An oily methionine sits on a helix of the target, a bacterial SCP2 sterol-binding domain-containing protein, at a site that also takes in a strand and a second helical stretch. The binder is a 121-residue nanobody. All structures and binding outcomes here come from computation rather than experiment.

Target sequence: MNSARLNTIDEVIASMPQRFQPEASRKLQADFQWQISGPGGRNFCLRVNDGSLQVVDGLVPEPSVTFSTDDVTYLRLVNGDIKGMTAILTRKLTMRGSIYLASKMDVIFK

Starting nanobody: QVQLVESGGGLVQPGGSLRLSCAASGFTFDDDLMNWVRQPPGKGLEWVSGIFFLGSYTTYADSVEGRFTIIRDNDKKMVYLQMTSLKTEDTAVYYCARYYTEDDGDSKYHEGQGTQVTVSS

A model of the two together, with the target as the first chain:
Amino acid sequence: MNSARLNTIDEVIASMPQRFQPEASRKLQADFQWQISGPGGRNFCLRVNDGSLQVVDGLVPEPSVTFSTDDVTYLRLVNGDIKGMTAILTRKLTMRGSIYLASKMDVIFK
Amino acid sequence: QVQLVESGGGLVQPGGSLRLSCAASGFTFDDDLMNWVRQPPGKGLEWVSGIFFLGSYTTYADSVEGRFTIIRDNDKKMVYLQMTSLKTEDTAVYYCARYYTEDDGDSKYHEGQGTQVTVSS
């Protein structure tokens, strides 16, 4: 159980290796692009390849899924304060690309 | 022409059960994320539950987890919401909602007209 709250996007990125579930990503190849606006925001991509994770700074050319949100909403999502579908419904999170791959985010990253 | 038609709402006492139905037509009922959302009196929309096209992934808002079950029947093009242990705070208009990707890659919600659920003694 992760009891520590994450307060910056750099903290979230540093936590990604521990959050990553290799078994849930077998036979999966996907680039999950995040575009996070606001003063604390940044762009990064979670590149998943058959049980391995690479965190890529910036934008990749052809991501499988692109998520766009602001820095406050992103931290609320990661800390469990808001569900992803609620953020989408209230237009605080937008998504382009594969809905199937987007749905795998909750399984691939805890 | 895309249509989502909800039914099964009504008046029910606290602790009761109700099953909502959503009939879908006018699109391929295979590849969408189907959802229930609700609007309580005087409030904005709240997401309730979602189900992926194969039924292998379901997700629920914290306030309904353990009490509500979302079900998808692809052959009949139906989505259901089985509600149990209903509370007065579950009173709302319930909408079936399709989350899908447009041709340009952007994702959107499309809701039906809704069905009223009233939980009152």
């Amino acid at each position: 159980m992760n009891s520590a709250r994450l307060n910056t996007i750099d903290e979230v990125i540093a936590s990604m290796p521990q959050r990553f579930q290799p078994e849930a990503s077998r036979k999966l190849q996907a680039d999950f692009q995040w575009q996070i606006s606001g003063p604390g925001g940044r762009n990064f991509c979670l590149r998943v390849n058959d049980g391995s994770l690479q965190v890529v700074d910036g934008l990749v050319p052809e991501p499988s899924v692109t998520f766009s949100t602001d820095d406050v909403t992103y931290l609320r999502l990661v800390n469990g304060d808001i569900k992803g579908m609620t953020a989408i419904l209230t237009r605080k999170l937008t998504m382009r690309g594969s809905i199937y791959l987007a749905s795998k985010m909750d399984v691939i990253f805890k | 022409q895309v249509q989502l038609v909800e039914s099964g709402g009504g008046l029910v006492q606290p602790g009761g059960s109700l099953r909502l139905s959503c009939a879908a037509s006018g699109f391929t009922f295979d590849d969408d994320l189907m959802n229930w959302v609700r609007q309580p009196p005087g409030k904005g929309l709240e997401w309730v539950s979602g189900i992926f096209f194969l039924g292998s992934y379901t997700t629920y808002a914290d306030s309904v987890e353990g009490r509500f079950t979302i079900i998808r029947d692809n052959d009949k093009k139906m989505v259901y919401l089985q509600m149990t242990s209903l509370k007065t705070e579950d009173t709302a208009v319930y909408y079936c909602a399709r989350y899908y990707t447009e041709d340009d890659g952007d994702s959107k919600y499309h809701e039906g007209q809704g069905t009223q659920v009233t939980v009152s003694s």

Numbering runs sequentially along each chain, not by an antibody scheme. At the start, binder Leu33 and Trp47 rest on that methionine, Met85, while binder Val37 and Leu45 cover target Leu89. Each trial alters the parent, meaning the best design so far.

## Position 101

Binder Thr101, in the CDR3 loop, hydrogen-bonds to the backbone of target Gly97. How does Thr101 to Val stack up against the parent?

Behind it in predicted binding, so threonine stays. The variant cannot be placed reliably on the target. Valine lacks the bonding hydroxyl, which may matter in this parent.

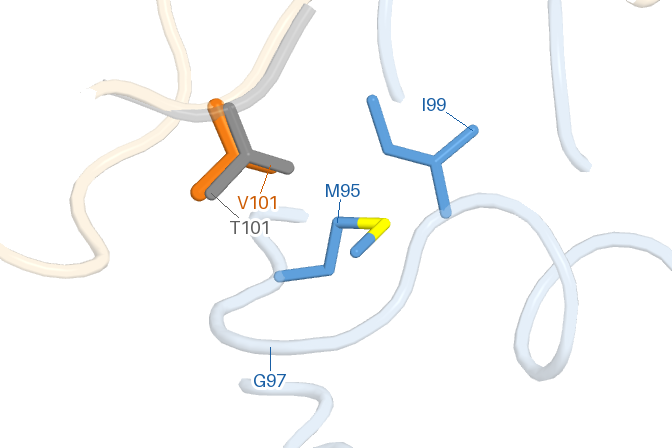
Thr101 to Val near target Met95, Gly97 and Ile99, with the old side chain gray, the new one orange and target residues blue. Here and below, any dashes link polar atoms that lie close in one sampled model; the description keeps to bonds found in a majority of the models.

## Position 57

Binder Tyr57, in CDR2, hydrogen-bonds to target Asp106. Is Tyr57 to His positive, negative or null for predicted affinity?

Null, most likely, and tyrosine remains. Histidine only grazes target Ser103, Asp106 and Val107, which suggests that the hydrogen bond is dispensable here.

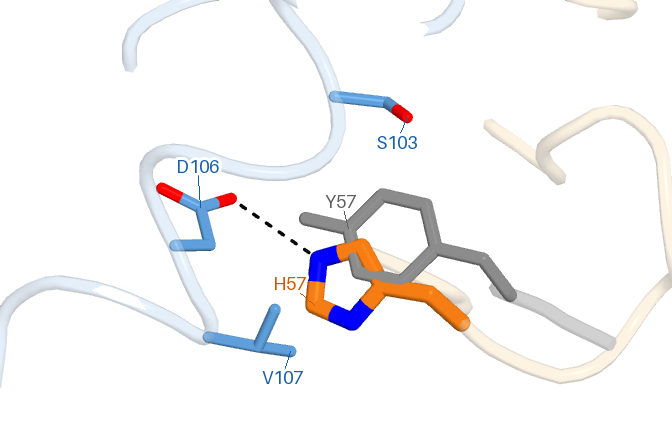
Tyr57 to His beside target Ser103, Asp106 and Val107.

## Position 109

Binder Tyr109, late in CDR3, leans on target Leu89. In which direction does Tyr109 to Phe shift affinity?

Upward, by prediction, and this variant becomes the parent. Phenylalanine meets target Met85 and Ile88 as well as Leu89. Without a polar hydroxyl, the ring probably settles more easily into this greasy patch.

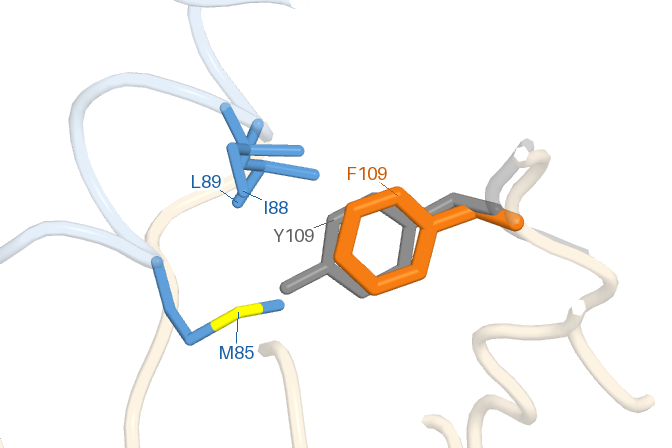
Tyr109 to Phe beside target Met85, Ile88 and Leu89.

## Position 101 alongside Phe109

Binder Thr101 still bonds to the backbone of target Gly97. Does Thr101 to Val tend to improve or spoil binding in the new parent?

It seems to do neither in the model, and is not kept. Valine lies against target Ile99, while binder Tyr57 loses its packing against target Asp106. Nonpolar contact may now offset the missing bond, so the same substitution can fare differently in different parents.

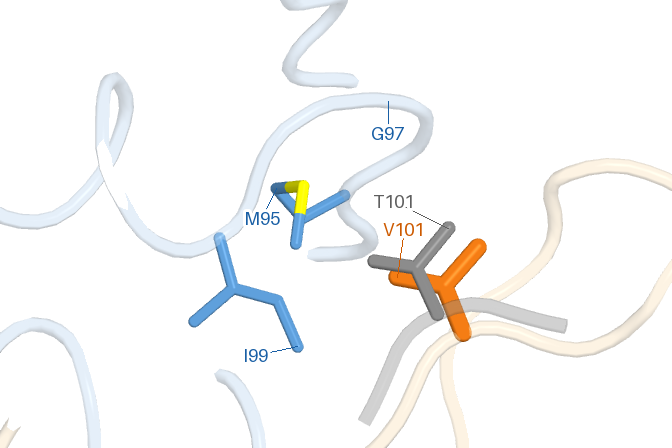
Thr101 to Val with target Met95, Gly97 and Ile99.

## Position 52

Binder Phe52, in CDR2, touches target Ser103 in this parent. What is the verdict on Phe52 to Leu: a help, a hindrance or neither?

A predicted help, and it is carried forward. Leucine rests against target Tyr100, and binder Tyr57 takes up the contact with Ser103, although binder Ser107 loses a backbone-to-backbone bond with target Met95. The smaller hydrophobic side chain may let CDR2 fit the helix better.

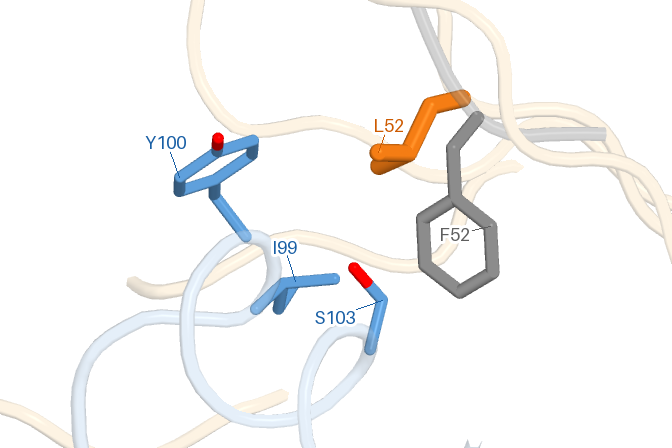
Phe52 to Leu near target Ile99, Tyr100 and Ser103.

## Positions 33 and 101

Binder Leu33, in CDR1, sits on target Met85, and binder Thr101 bonds to target Gly97. How does Leu33 to Arg with Thr101 to Leu compare with the parent?

Far behind in predicted binding, and the pair is dropped. No dependable bound arrangement emerges. A charge against methionine or extra bulk beside the target backbone could be responsible, but the trial cannot separate them.

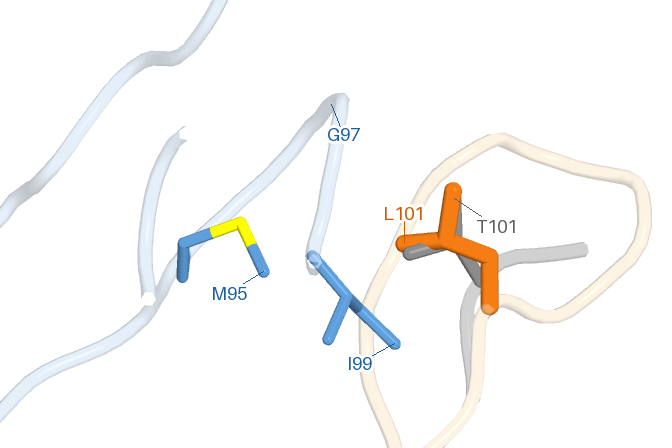
Thr101 to Leu near target Met95, Gly97 and Ile99.

## Position 107

Binder Ser107, in CDR3, touches target Met95 and hydrogen-bonds to its backbone. Would you rate Ser107 to Trp positive, negative or null?

Strongly negative for computed affinity, so serine stays. Tryptophan contacts target Met95, Arg96 and Ile99 and bonds to the backbone at Met95 and Gly97, but binder Asp31 loses its hold on target Ser98 and Ile99. Despite its contacts, the large ring may push neighboring loops out of position.

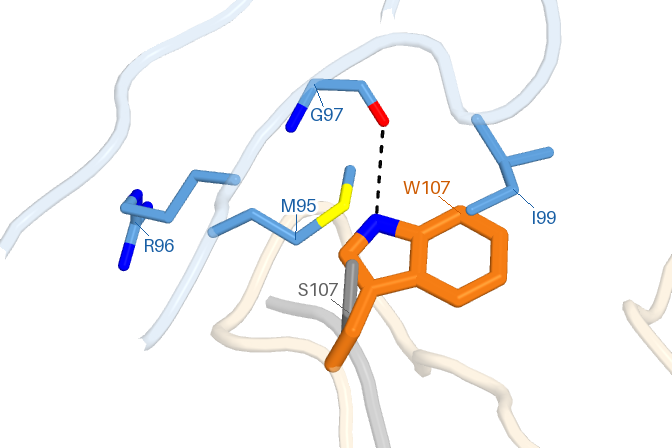
Ser107 to Trp with target Met95, Arg96, Gly97 and Ile99.

## Positions 31 and 57

Binder Asp31, in CDR1, hydrogen-bonds to target Ser98 and the backbone of Ile99 and Tyr100. Binder Tyr57 lies against target Ser103 and bonds to target Asp106. Which way does affinity move with Asp31 to Trp plus Tyr57 to Leu?

Sharply downward in the prediction, and neither is kept. Tryptophan finds no lasting contact and leucine merely brushes Ser103. New packing of binder Leu33 on target Ile99, and binder Phe53 on target Tyr100, apparently cannot replace the lost polar bonds. Either substitution could be at fault.

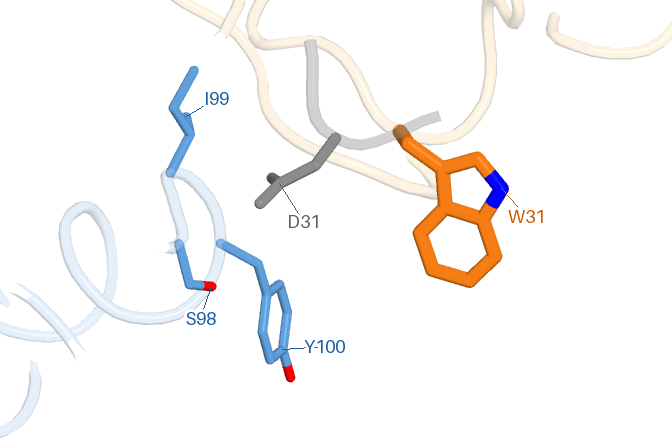
Asp31 to Trp near target Ser98, Ile99 and Tyr100.

## Position 99

Binder Tyr99, early in CDR3, spans target Met85, Ile88 and Ile99. Could you say whether Tyr99 to Asn improves or spoils binding?

It is predicted to spoil it badly, so the parent stands. Asparagine keeps only Met85. Binder Tyr57 and Ser107 gain contacts, but binder Asp31 parts from target Ser98 and Ile99. A short polar side chain probably cannot fill the hydrophobic space that the ring occupies.

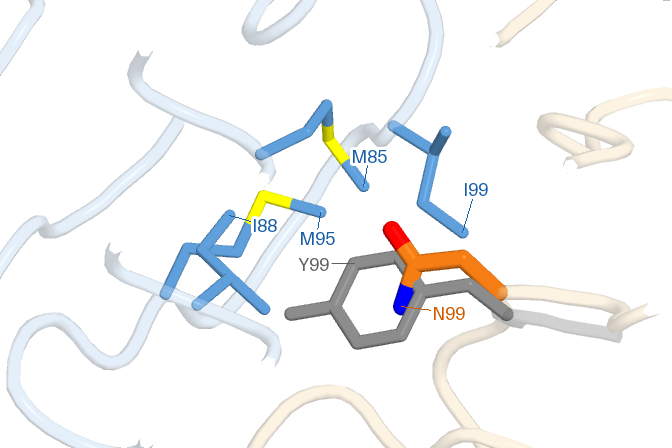
Tyr99 to Asn among target Met85, Ile88, Met95 and Ile99.

## Positions 31 and 57 again

Binder Asp31 bonds to target Ser98, Ile99 and Tyr100, and binder Tyr57 to target Asp106. Is Asp31 to Val with Tyr57 to Ser a help, a hindrance or neither?

A large hindrance to modelled binding, and both are discarded. Neither new residue stays in touch with the target, though binder Leu52 and Phe53 gain packing. Valine's side chain cannot hydrogen-bond and serine is probably too short to reach, but their shares of the loss are unknown.

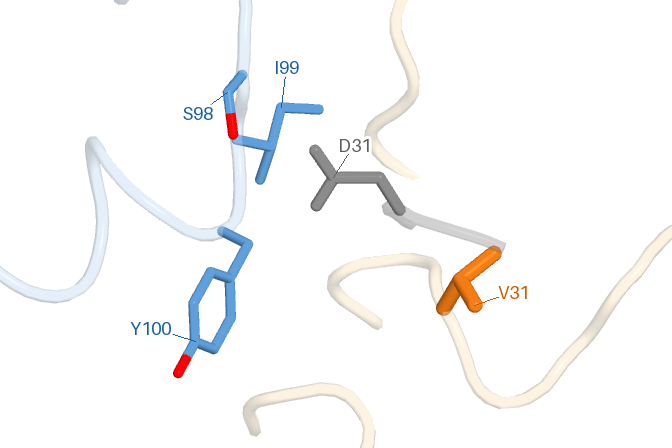
Asp31 to Val near target Ser98, Ile99 and Tyr100.

## Position 31 alone

Binder Asp31 meets target Ser98, Ile99 and Tyr100 where a helix begins. Where does Asp31 to Phe stand against the parent?

Far behind in predicted binding, so aspartate remains. Phenylalanine makes no stable contact, and binder Tyr57 slips off target Ser103. Changing position 31 alone is thus costly in this parent, plausibly because a carboxylate suits the exposed backbone amides at a helix's start and nonpolar groups do not.

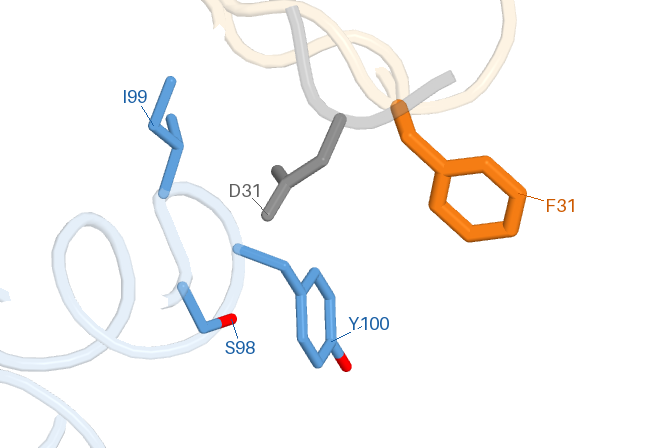
Asp31 to Phe near target Ser98, Ile99 and Tyr100.

## Positions 54 and 107

Binder Leu54, in CDR2, has no regular partner, while binder Ser107 touches and bonds to target Met95. Is Leu54 to Asp with Ser107 to Gly positive, negative or null for predicted affinity?

Positive, most likely, and both enter the parent. Asp54 skims target Tyr100, and Gly107 bonds backbone to backbone with Met95. Binder Leu52, Phe53 and Ser56 gain contacts with target Ser103, Tyr100 and Lys104, respectively.

Binder Asp31 lets go of target Ser98 and Ile99 here too, so that loss need not be harmful in itself. Glycine may ease strand pairing, and aspartate may suit an exposed spot better than leucine, but neither can be credited alone.

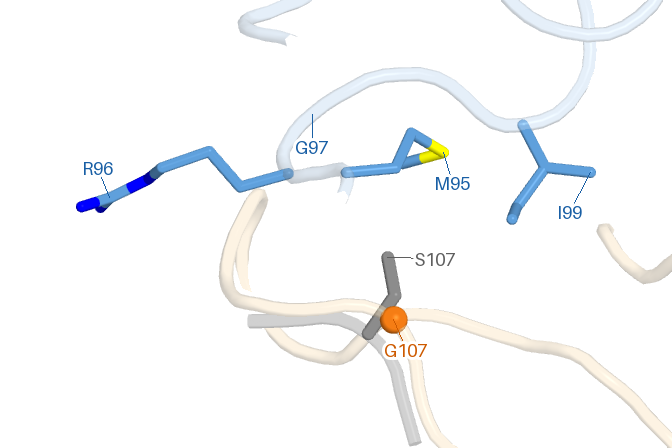
Ser107 to Gly with target Met95, Arg96, Gly97 and Ile99.

## Position 100

The binder's own Tyr100, in CDR3, lightly touches target Ile99. In which direction does Tyr100 to Ala shift affinity?

In neither; computed affinity is likely unchanged, and tyrosine stays. Alanine has no persistent contact. Binder Phe53, Tyr99 and Thr101 gain packing, while binder Leu52 loses some and Ser56 and Gly105 lose hydrogen bonds. The ring seems peripheral, and these shifts may cancel.

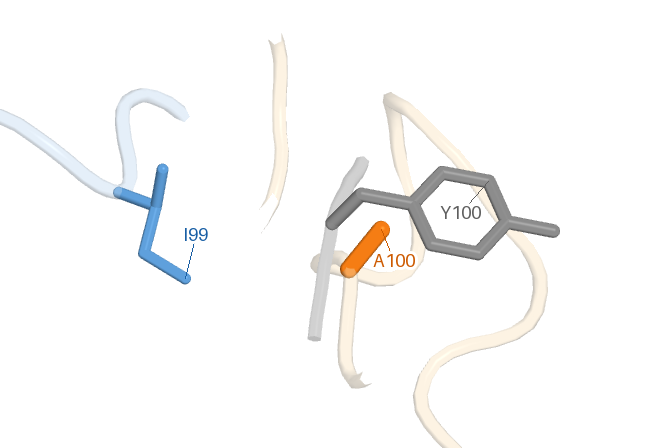
Binder Tyr100 to Ala near target Ile99.

## Position 55

Binder Gly55, in CDR2, makes no sustained contact with the target. Would you expect Gly55 to Ser to improve or spoil binding?

Neither, the prediction suggests, and glycine is retained. Serine also stays clear, so there is probably room for it. Elsewhere, binder Asp31 gains a bond to the backbone of target Tyr100, while binder Gly105 loses its bond to target Gly97.

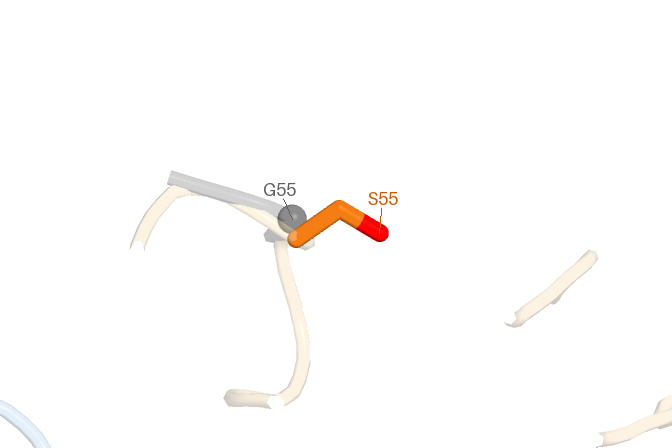
Gly55 to Ser, with no target residue near enough to draw.

## Position 109 again

Binder Phe109 nestles against target Met85, Ile88 and Leu89. What is your verdict on Phe109 to Leu: a help or a hindrance to predicted binding?

Neither, really, so phenylalanine stays. Leucine makes only glancing contact with Met85 and Leu89. The thinner packing does not explain the level result, though nonpolar character may count for more here than a ring.

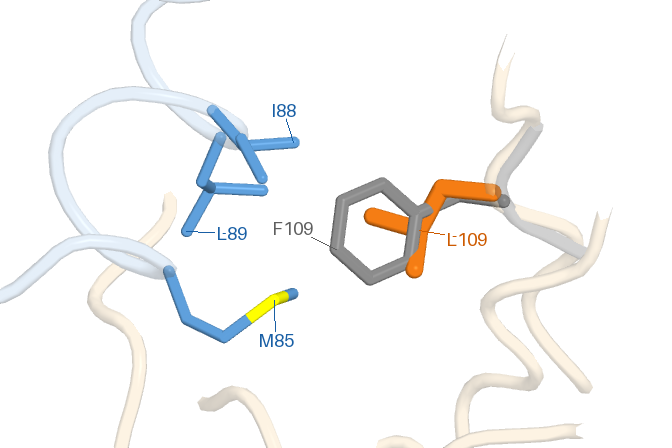
Phe109 to Leu beside target Met85, Ile88 and Leu89.

## Position 104

Binder Asp104, midway along CDR3, just reaches target Arg96 and Gly97. How does Asp104 to Gly measure up to the parent?

Roughly level in modelled binding, and it is not adopted. Glycine brushes the same residues, which suggests that the acidic side chain adds little despite the nearby arginine.

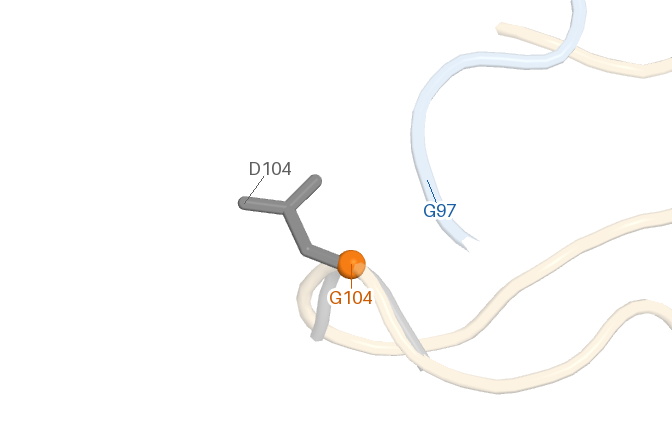
Asp104 to Gly near target Gly97.

## What does this target want?

The best design overall carries Phe52 to Leu, Leu54 to Asp, Ser107 to Gly and Tyr109 to Phe. It is predicted to bind far better than the start, with a confidently modelled interface.

Its sequence: QVQLVESGGGLVQPGGSLRLSCAASGFTFDDDLMNWVRQPPGKGLEWVSGILFDGSYTTYADSVEGRFTIIRDNDKKMVYLQMTSLKTEDTAVYYCARYYTEDDGDGKFHEGQGTQVTVSS

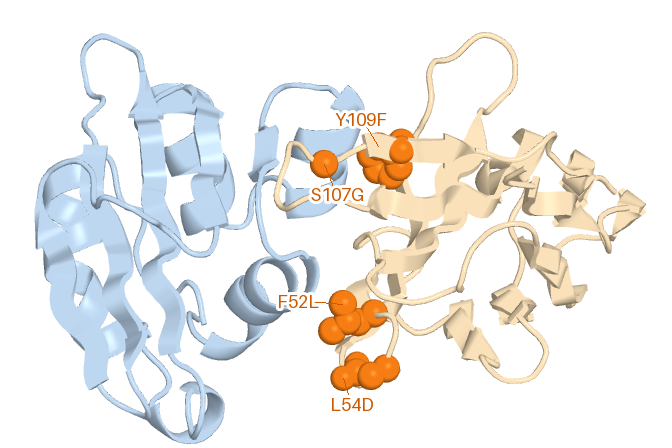
The whole final complex, with the target pale blue, the binder pale orange and side chains that differ from the start as orange spheres.

The predictions favor a hydrophobic cover for target Met85, Ile88 and Leu89, built from binder Leu33, Val37, Leu45, Trp47, the ring of Tyr99, and phenylalanine or leucine at 109. Beside it, binder Asp62 forms a salt bridge with target Lys83. Along the target backbone at Met95 and Gly97, they favor hydrogen bonds from small residues: binder Thr101, Gly105 and Gly107. Against the helix bearing target Tyr100, they prefer leucine to phenylalanine at binder position 52, accompanied by the rings of Phe53 and Tyr57 and by polar Asp54 and Ser56.

Binder positions 55, 100 and 104 tolerate the small residues tried. The predictions argue against tryptophan at 107, a short polar residue at 99 and hydrophobic replacements for Asp31. Arginine at 33, leucine at 101, and leucine or serine at 57 also deserve caution, though each appears only in a pair.